The target is a DUF3168 domain-containing protein from Deinococcus, and the sequence used here may be just one domain of it. The site lies along a helix near the N-terminus and the proline-rich stretch that follows, with a more distant helix at one edge. The binder is a nanobody.

Target sequence: MLDTLALARDTLLALPDVPPVLMRGQPDPGGEEVIVLDRVADTGAPGYRRAATAKLLQITCYAPSVQRALELTALARSALAEVGFGFIGSRPAPDGTGELSEYRR

Starting nanobody sequence: QVQLVESGGGLVQAGGSLRLSCAASGSTFPIDGLGWYRQAPGKQREVVATSNIYGNIIYADSVKGRFTISRDNDKNTVDLQMNNLKPEDTADYYCRAIYILSDYTQVYYWGQGTQVTVSS

Residues are numbered sequentially along each chain, so nanobody positions may not match standard antibody numbering. All structures and binding effects described here are computed, and none has been measured.

In the starting model, the nanobody's CDR2 meets the target's Asp10 and Thr11, and its framework Tyr37 rests on the target's Ala14 and Pro16. CDR3 runs along the target from Leu13 to Pro27. Each trial makes a substitution in the baseline, meaning the best design so far, and is compared with it.

## Trial 1: N56D

N56D, in CDR2, ranks lower than the starting design. The binder's Asn56 hydrogen bonds to the target's Asp10, and with aspartate there the complex has no reliable pose. Aspartate keeps the shape of asparagine but trades its hydrogen-bond donor for a negative charge, probably a poor match for another carboxylate. Asn56 stays.

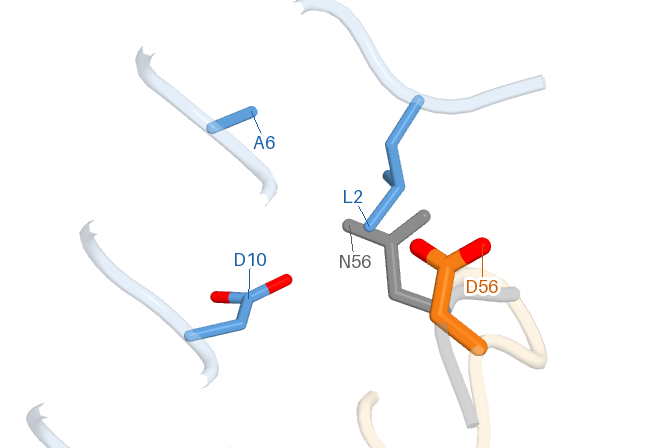
N56D near the target's Leu2, Ala6 and Asp10, with the old side chain in gray, the new one in orange and target residues in blue. The close-ups each come from a single predicted structure, whose polar contacts are dashed; only those that persist from model to model count as bonds in the text.

## Trial 2: Y108F

With Y108F in CDR3, computed binding goes down. The binder's Tyr108 lies against the target's Val18 and hydrogen bonds to its backbone, whereas the phenylalanine variant cannot be placed with confidence. Only the hydroxyl is removed, which suggests that this polar group helps hold the starting design in place. The baseline keeps Tyr108.

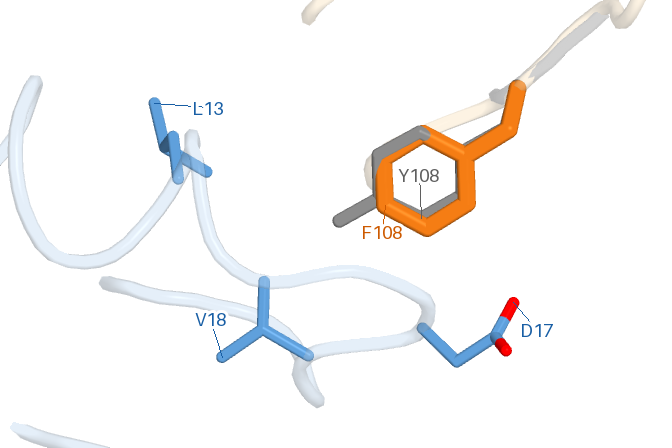
Y108F, laid onto the earlier design's pose, with the target's Leu13, Asp17 and Val18.

## Trial 3: D32Y

The CDR1 substitution D32Y is predicted to bind worse. The binder's Asp32 has no consistent contact with the target, and the tyrosine variant gives no trustworthy pose to inspect. The contacts therefore do not explain the result, and the starting design remains the baseline.

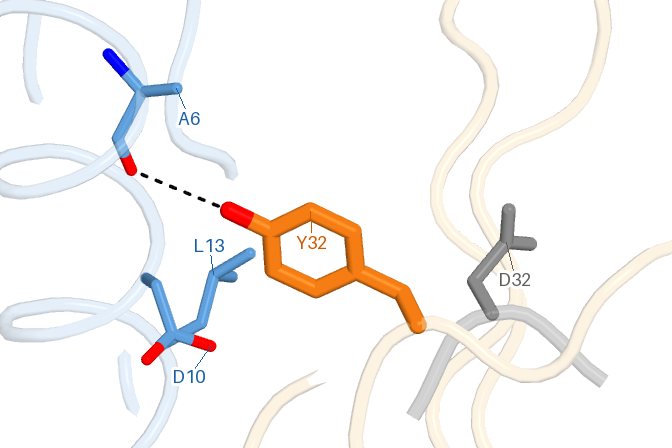
D32Y with the target's Ala6, Asp10 and Leu13.

## Trial 4: N56G

The N56G variant is expected to be a weaker binder. Glycine removes the side chain that hydrogen bonds to the target's Asp10, and the pose again becomes uncertain. Since glycine is uncharged, repulsion cannot be the whole story at this position. Loss of the donor is a likely cause shared with N56D, and Asn56 is retained.

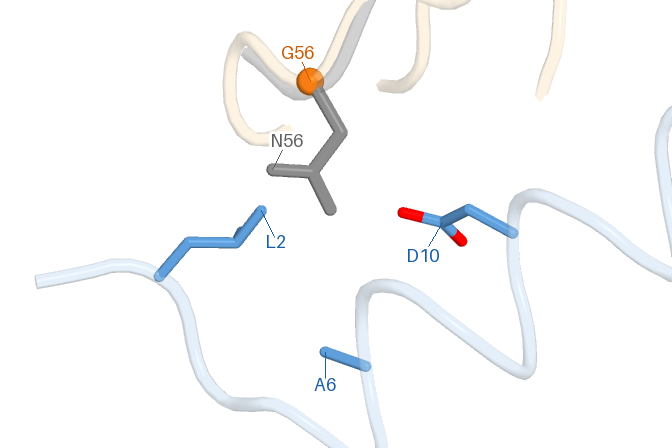
N56G, laid onto the earlier design's pose, with the target's Leu2, Ala6 and Asp10.

## Trial 5: Y104H

The modelled interface deteriorates with Y104H, in CDR3. The binder's Tyr104 sits against the target's Gln26 and Pro27, while the histidine variant does not settle into a convincing pose. Aromatic rings often stack well on proline, and the smaller, more polar histidine may cover this patch less effectively. Tyr104 stays.

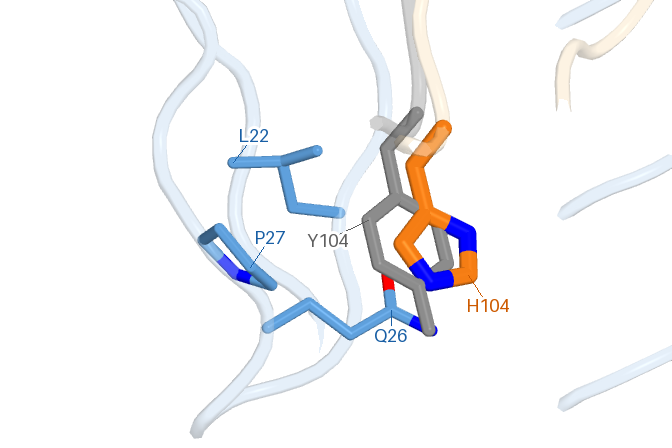
Y104H with the target's Leu22, Gln26 and Pro27.

## Trial 6: Y54T

Y54T, in CDR2, is predicted to bind better. The binder's Tyr54 makes no lasting target contact, but Thr54 hydrogen bonds to the target's Asp10. A hydroxyl on a short side chain appears well placed to reach that carboxylate.

Other binder contacts shift too. Thr50 now touches the target's Ala14, Asn52 closes against Asp10, and Gln106 gains a hydrogen bond to the Val18 backbone, although Ile98 loses touch with Leu13. Y54T becomes the baseline.

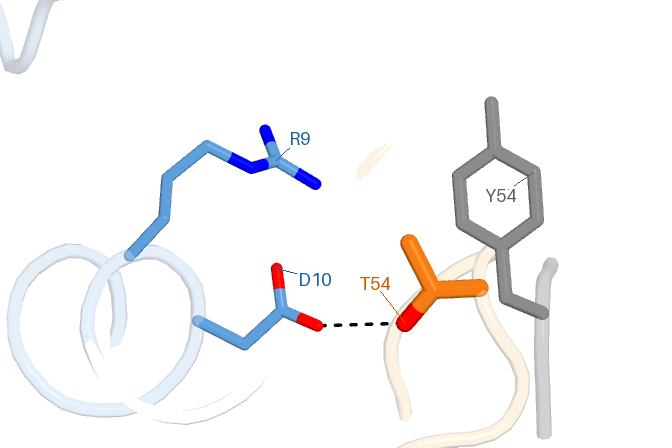
Y54T with the target's Arg9 and Asp10.

## Trial 7: D32Y

D32Y, now made alongside Thr54, ranks higher than the baseline. Where the binder's Asp32 had no stable contact, Tyr32 lies across the target's Asp10 and Leu13 and hydrogen bonds to Asp10. The binder's Ile98 and Gln106 also come to rest on Leu13.

This substitution ranked lower in trial 3, and the only difference is position 54. Perhaps Tyr54 crowded the new ring, or Thr54 steadies a pose that can use it. In either case, a substitution's effect can depend on the rest of the design. The baseline is now D32Y+Y54T.

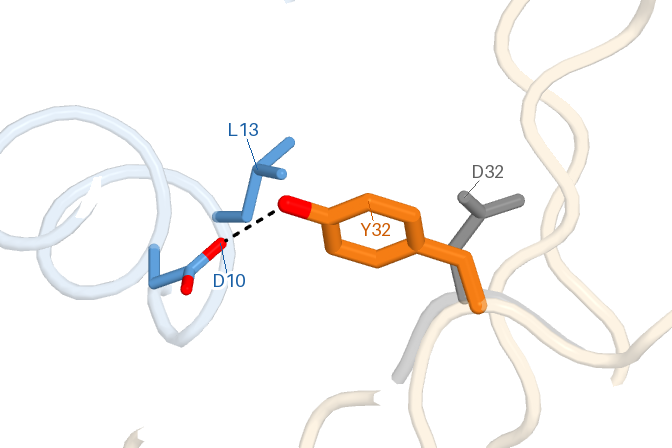
D32Y with the target's Asp10 and Leu13.

## Trial 8: T54S

Computed binding is essentially unchanged by T54S. The binder's Ser54 keeps the hydrogen bond to the target's Asp10 but lacks threonine's packing against it, and the binder's Gln106 slips off Leu13. The hydroxyl thus seems to matter more than the methyl group. With nothing gained, the baseline keeps Thr54.

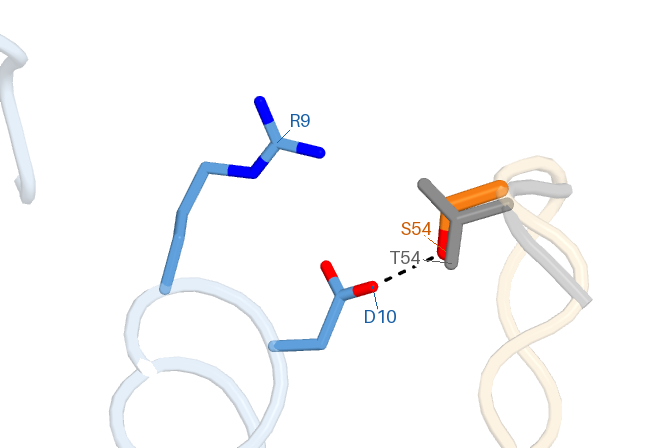
T54S with the target's Arg9 and Asp10.

## Trial 9: I58Y

I58Y, in CDR2, is expected to be a much weaker binder. The binder's Ile58 fits against the target's Thr11 on the helix, and with tyrosine no dependable pose emerges. A long, rigid ring may simply be too large for a spot that suits a compact aliphatic side chain. Ile58 is kept.

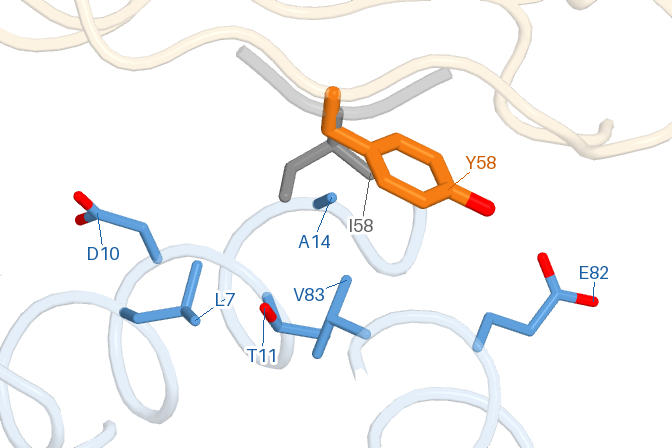
I58Y, laid onto the earlier design's pose, with the target's Leu7, Asp10, Thr11, Ala14, Glu82 and Val83.

## Trial 10: R96S

Computed binding goes down sharply with R96S, in CDR3. The binder's Arg96 hydrogen bonds to the backbone of the target's Leu13, Leu15 and Pro16, where the helix gives way to a loop. Ser96 makes no persistent contact. Carbonyls at the end of a helix are natural partners for arginine's donors, and serine is probably too short to reach them.

The binder's Gln106 gains contact with the target's Val21, and Tyr108 bonds to the Leu13 backbone, but neither makes up the loss. Gln106 also gives up its bond to the Pro19 backbone, and Trp110 leaves Pro16. The baseline retains Arg96.

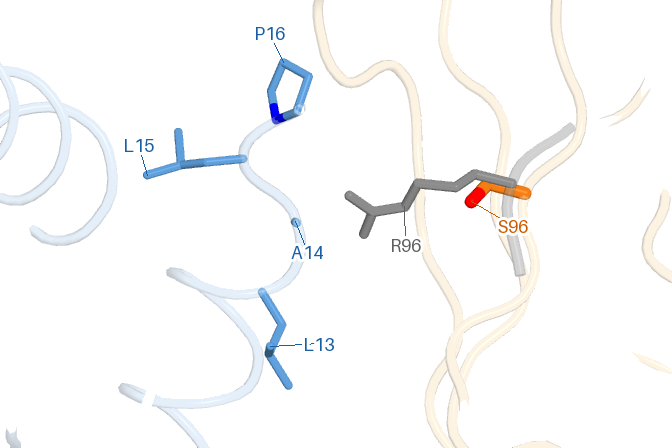
R96S with the target's Leu13, Ala14, Leu15 and Pro16.

## Trial 11: N52F

The modelled interface improves with N52F, in CDR2. The binder's Asn52 touches and hydrogen bonds to the target's Asp10. Phe52 gives up the bond but spreads over Asp10, Leu13 and Ala14. Covering this nonpolar part of the helix plausibly outweighs the lost bond, especially as the binder's Tyr32, Thr54 and Asn56 still serve Asp10.

Elsewhere, the binder's Ile58 takes over from Thr50 in contacting Ala14, while the Gln106 bond to the Pro19 backbone and the Trp110 contact with Pro16 disappear. The baseline becomes D32Y+N52F+Y54T.

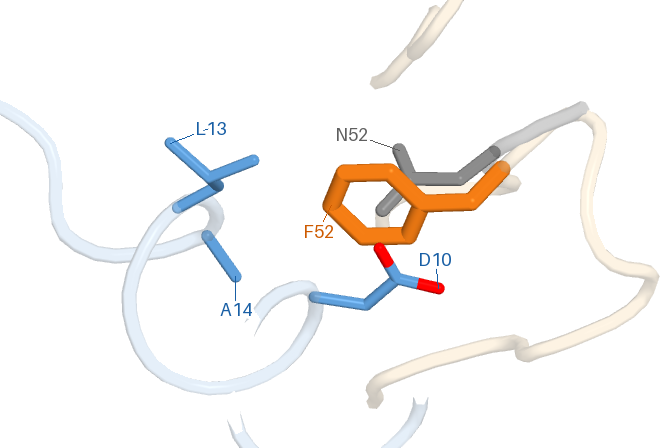
N52F with the target's Asp10, Leu13 and Ala14.

## Trial 12: T54V

T54V ranks lower than the baseline. Valine has nearly the shape of threonine, with a methyl in place of the hydroxyl, and the binder's Val54 only grazes the target's Asp10 instead of hydrogen bonding to it. Taken with the serine and tyrosine results, this points to a need for a short side chain with a donor. Thr54 stays.

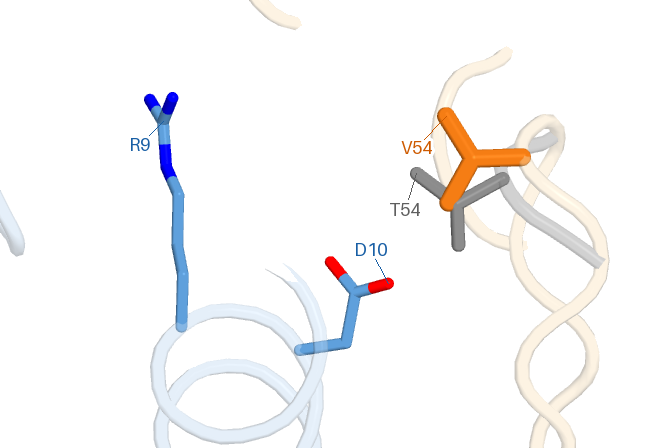
T54V with the target's Arg9 and Asp10.

## Trial 13: Y59D

Y59D, in CDR2, ranks about level with the baseline. The binder's Tyr59 only brushes the target's Glu82, and Asp59 has no regular contact at all. Such a large change in size and charge with so little effect suggests a position outside the working interface. The substitution is not adopted.

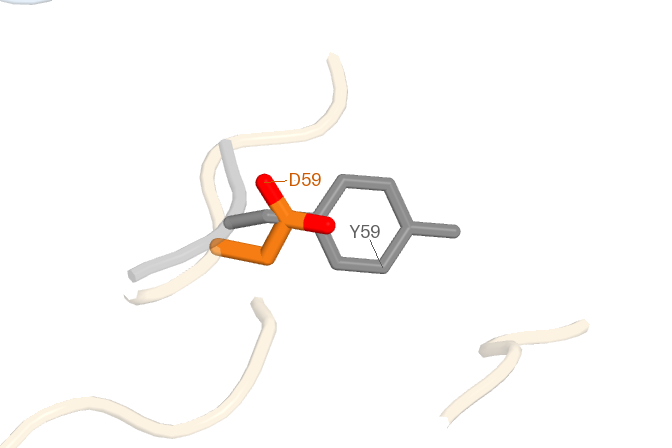
Y59D, with no target residue close enough to be drawn.

## Trial 14: D103S

With D103S in CDR3, the design is predicted to bind about as well as before. The binder's Asp103 has only a glancing contact with the target's Pro27, which Ser103 loses, while the binder's Tyr108 picks up contact with Val18. The charge at position 103 seems to matter little, and the baseline is unchanged.

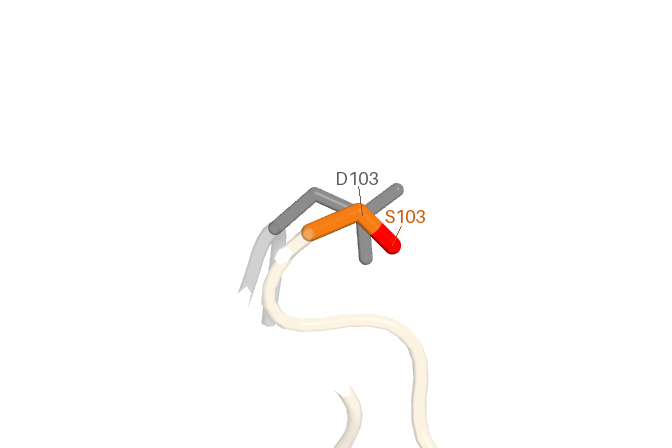
D103S, with no target residue close enough to be drawn.

## Trial 15: N56W

N56W is predicted to bind worse. In this baseline the binder's Asn56 lies against the target's Leu7 and Asp10 and hydrogen bonds to Asp10. Trp56 keeps the packing and extends it to Leu2, but loses the bond. The binder's Thr54 also gains packing with Asp10, and Trp110 with Pro16.

More contact does not compensate here. Aspartate, glycine and tryptophan all rank below asparagine, and the simplest shared explanation is the loss of its well-placed donor. Asn56 remains.

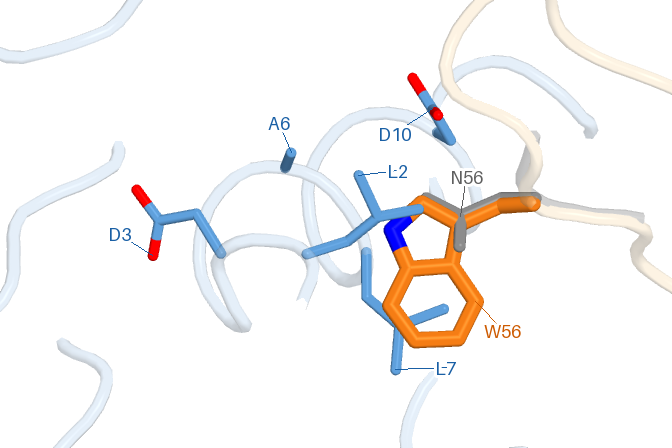
N56W with the target's Leu2, Asp3, Ala6, Leu7 and Asp10.

## Trial 16: I100M

The modelled interface holds steady with I100M, in CDR3. The binder's Ile100 scarcely reaches the target's Leu13, while the longer Met100 leans on Arg9. Meanwhile the binder's Tyr104 loses contact with Pro27. The gain and loss may cancel, or both may be minor, and Ile100 is kept.

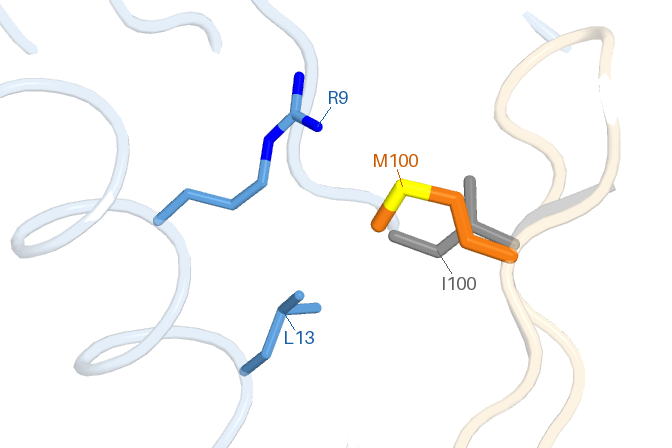
I100M with the target's Arg9 and Leu13.

## Trial 17: Y32F

Y32F leaves computed binding about where it was. The binder's Tyr32 hydrogen bonds to the target's Arg9 and Asp10 and rests on Asp10 and Leu13. Phe32 forms neither bond and sits against Arg9 and Leu13. This suggests that the ring's cover of Leu13 provides most of the benefit once Thr54 is present. The baseline keeps Tyr32.

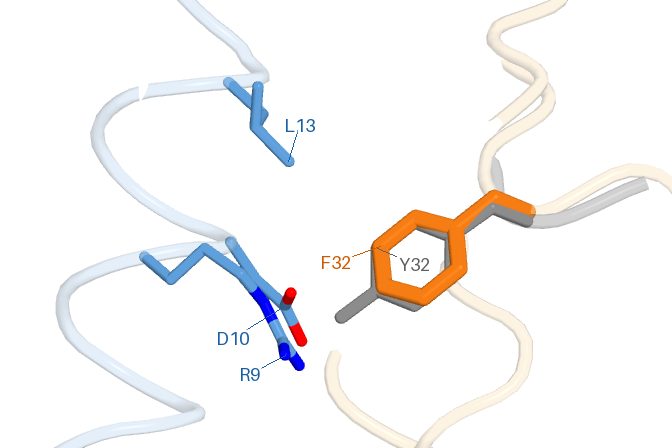
Y32F with the target's Arg9, Asp10 and Leu13.

## Trial 18: Y59S

Y59S ranks neither clearly higher nor lower. The faint contact between the binder's Tyr59 and the target's Glu82 disappears, and Ser59 makes none in its place. As with aspartate, the position appears to contribute little, so Tyr59 stays.

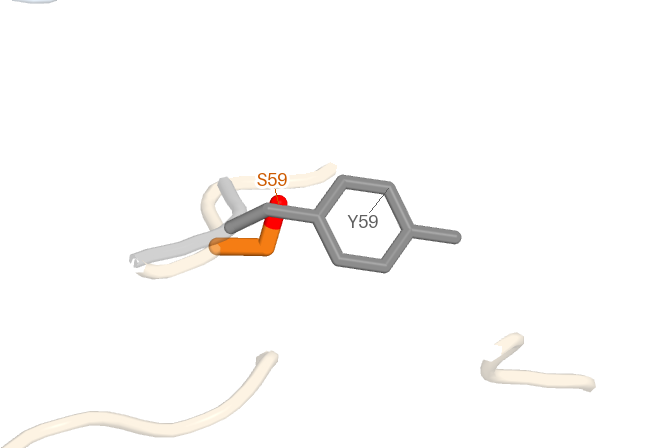
Y59S, with no target residue close enough to be drawn.

## What the predictions favor

The best design overall is D32Y+N52F+Y54T. It ranks far higher than the starting nanobody, and its interface is predicted with confidence.

Final sequence: QVQLVESGGGLVQAGGSLRLSCAASGSTFPIYGLGWYRQAPGKQREVVATSFITGNIIYADSVKGRFTISRDNDKNTVDLQMNNLKPEDTADYYCRAIYILSDYTQVYYWGQGTQVTVSS

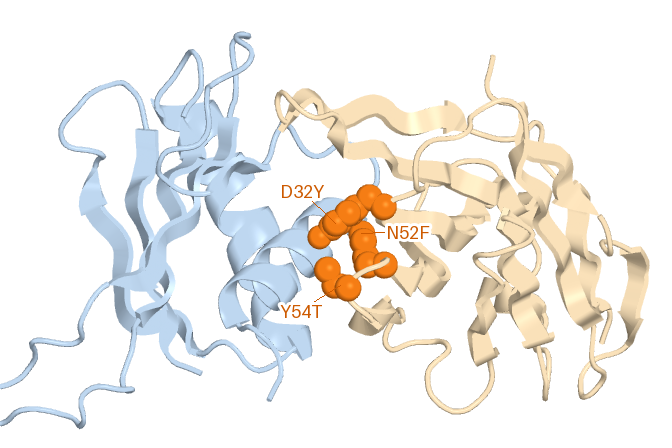
The whole final complex, with the target in pale blue, the binder in pale orange and the side chains that differ from the start as orange spheres.

The predictions favor a binder that surrounds the target's Asp10 with neutral hydrogen-bond donors and covers neighboring Leu13 and Ala14 with aromatic rings. On the binder, that means asparagine at 56, threonine or serine at 54, phenylalanine at 52, and tyrosine or phenylalanine at 32. Tyrosine at 32 helped only after Tyr54 had been replaced.

They also favor the binder's Arg96 against the target backbone at the end of the helix, and compact Ile58 against Thr11 and Ala14. Replacing these caused the largest predicted losses. In the starting design, tyrosine was preferred to histidine at 104, beside the target's Gln26 and Pro27, and to phenylalanine at 108, beside Val18. Binder positions 59, 100 and 103 tolerated the changes tried without benefiting from them.

The changes to avoid, by these predictions, are removing the donor at binder position 54, putting an acid, glycine or tryptophan at 56, introducing a bulky ring at 58, and cutting back the long side chain at 96.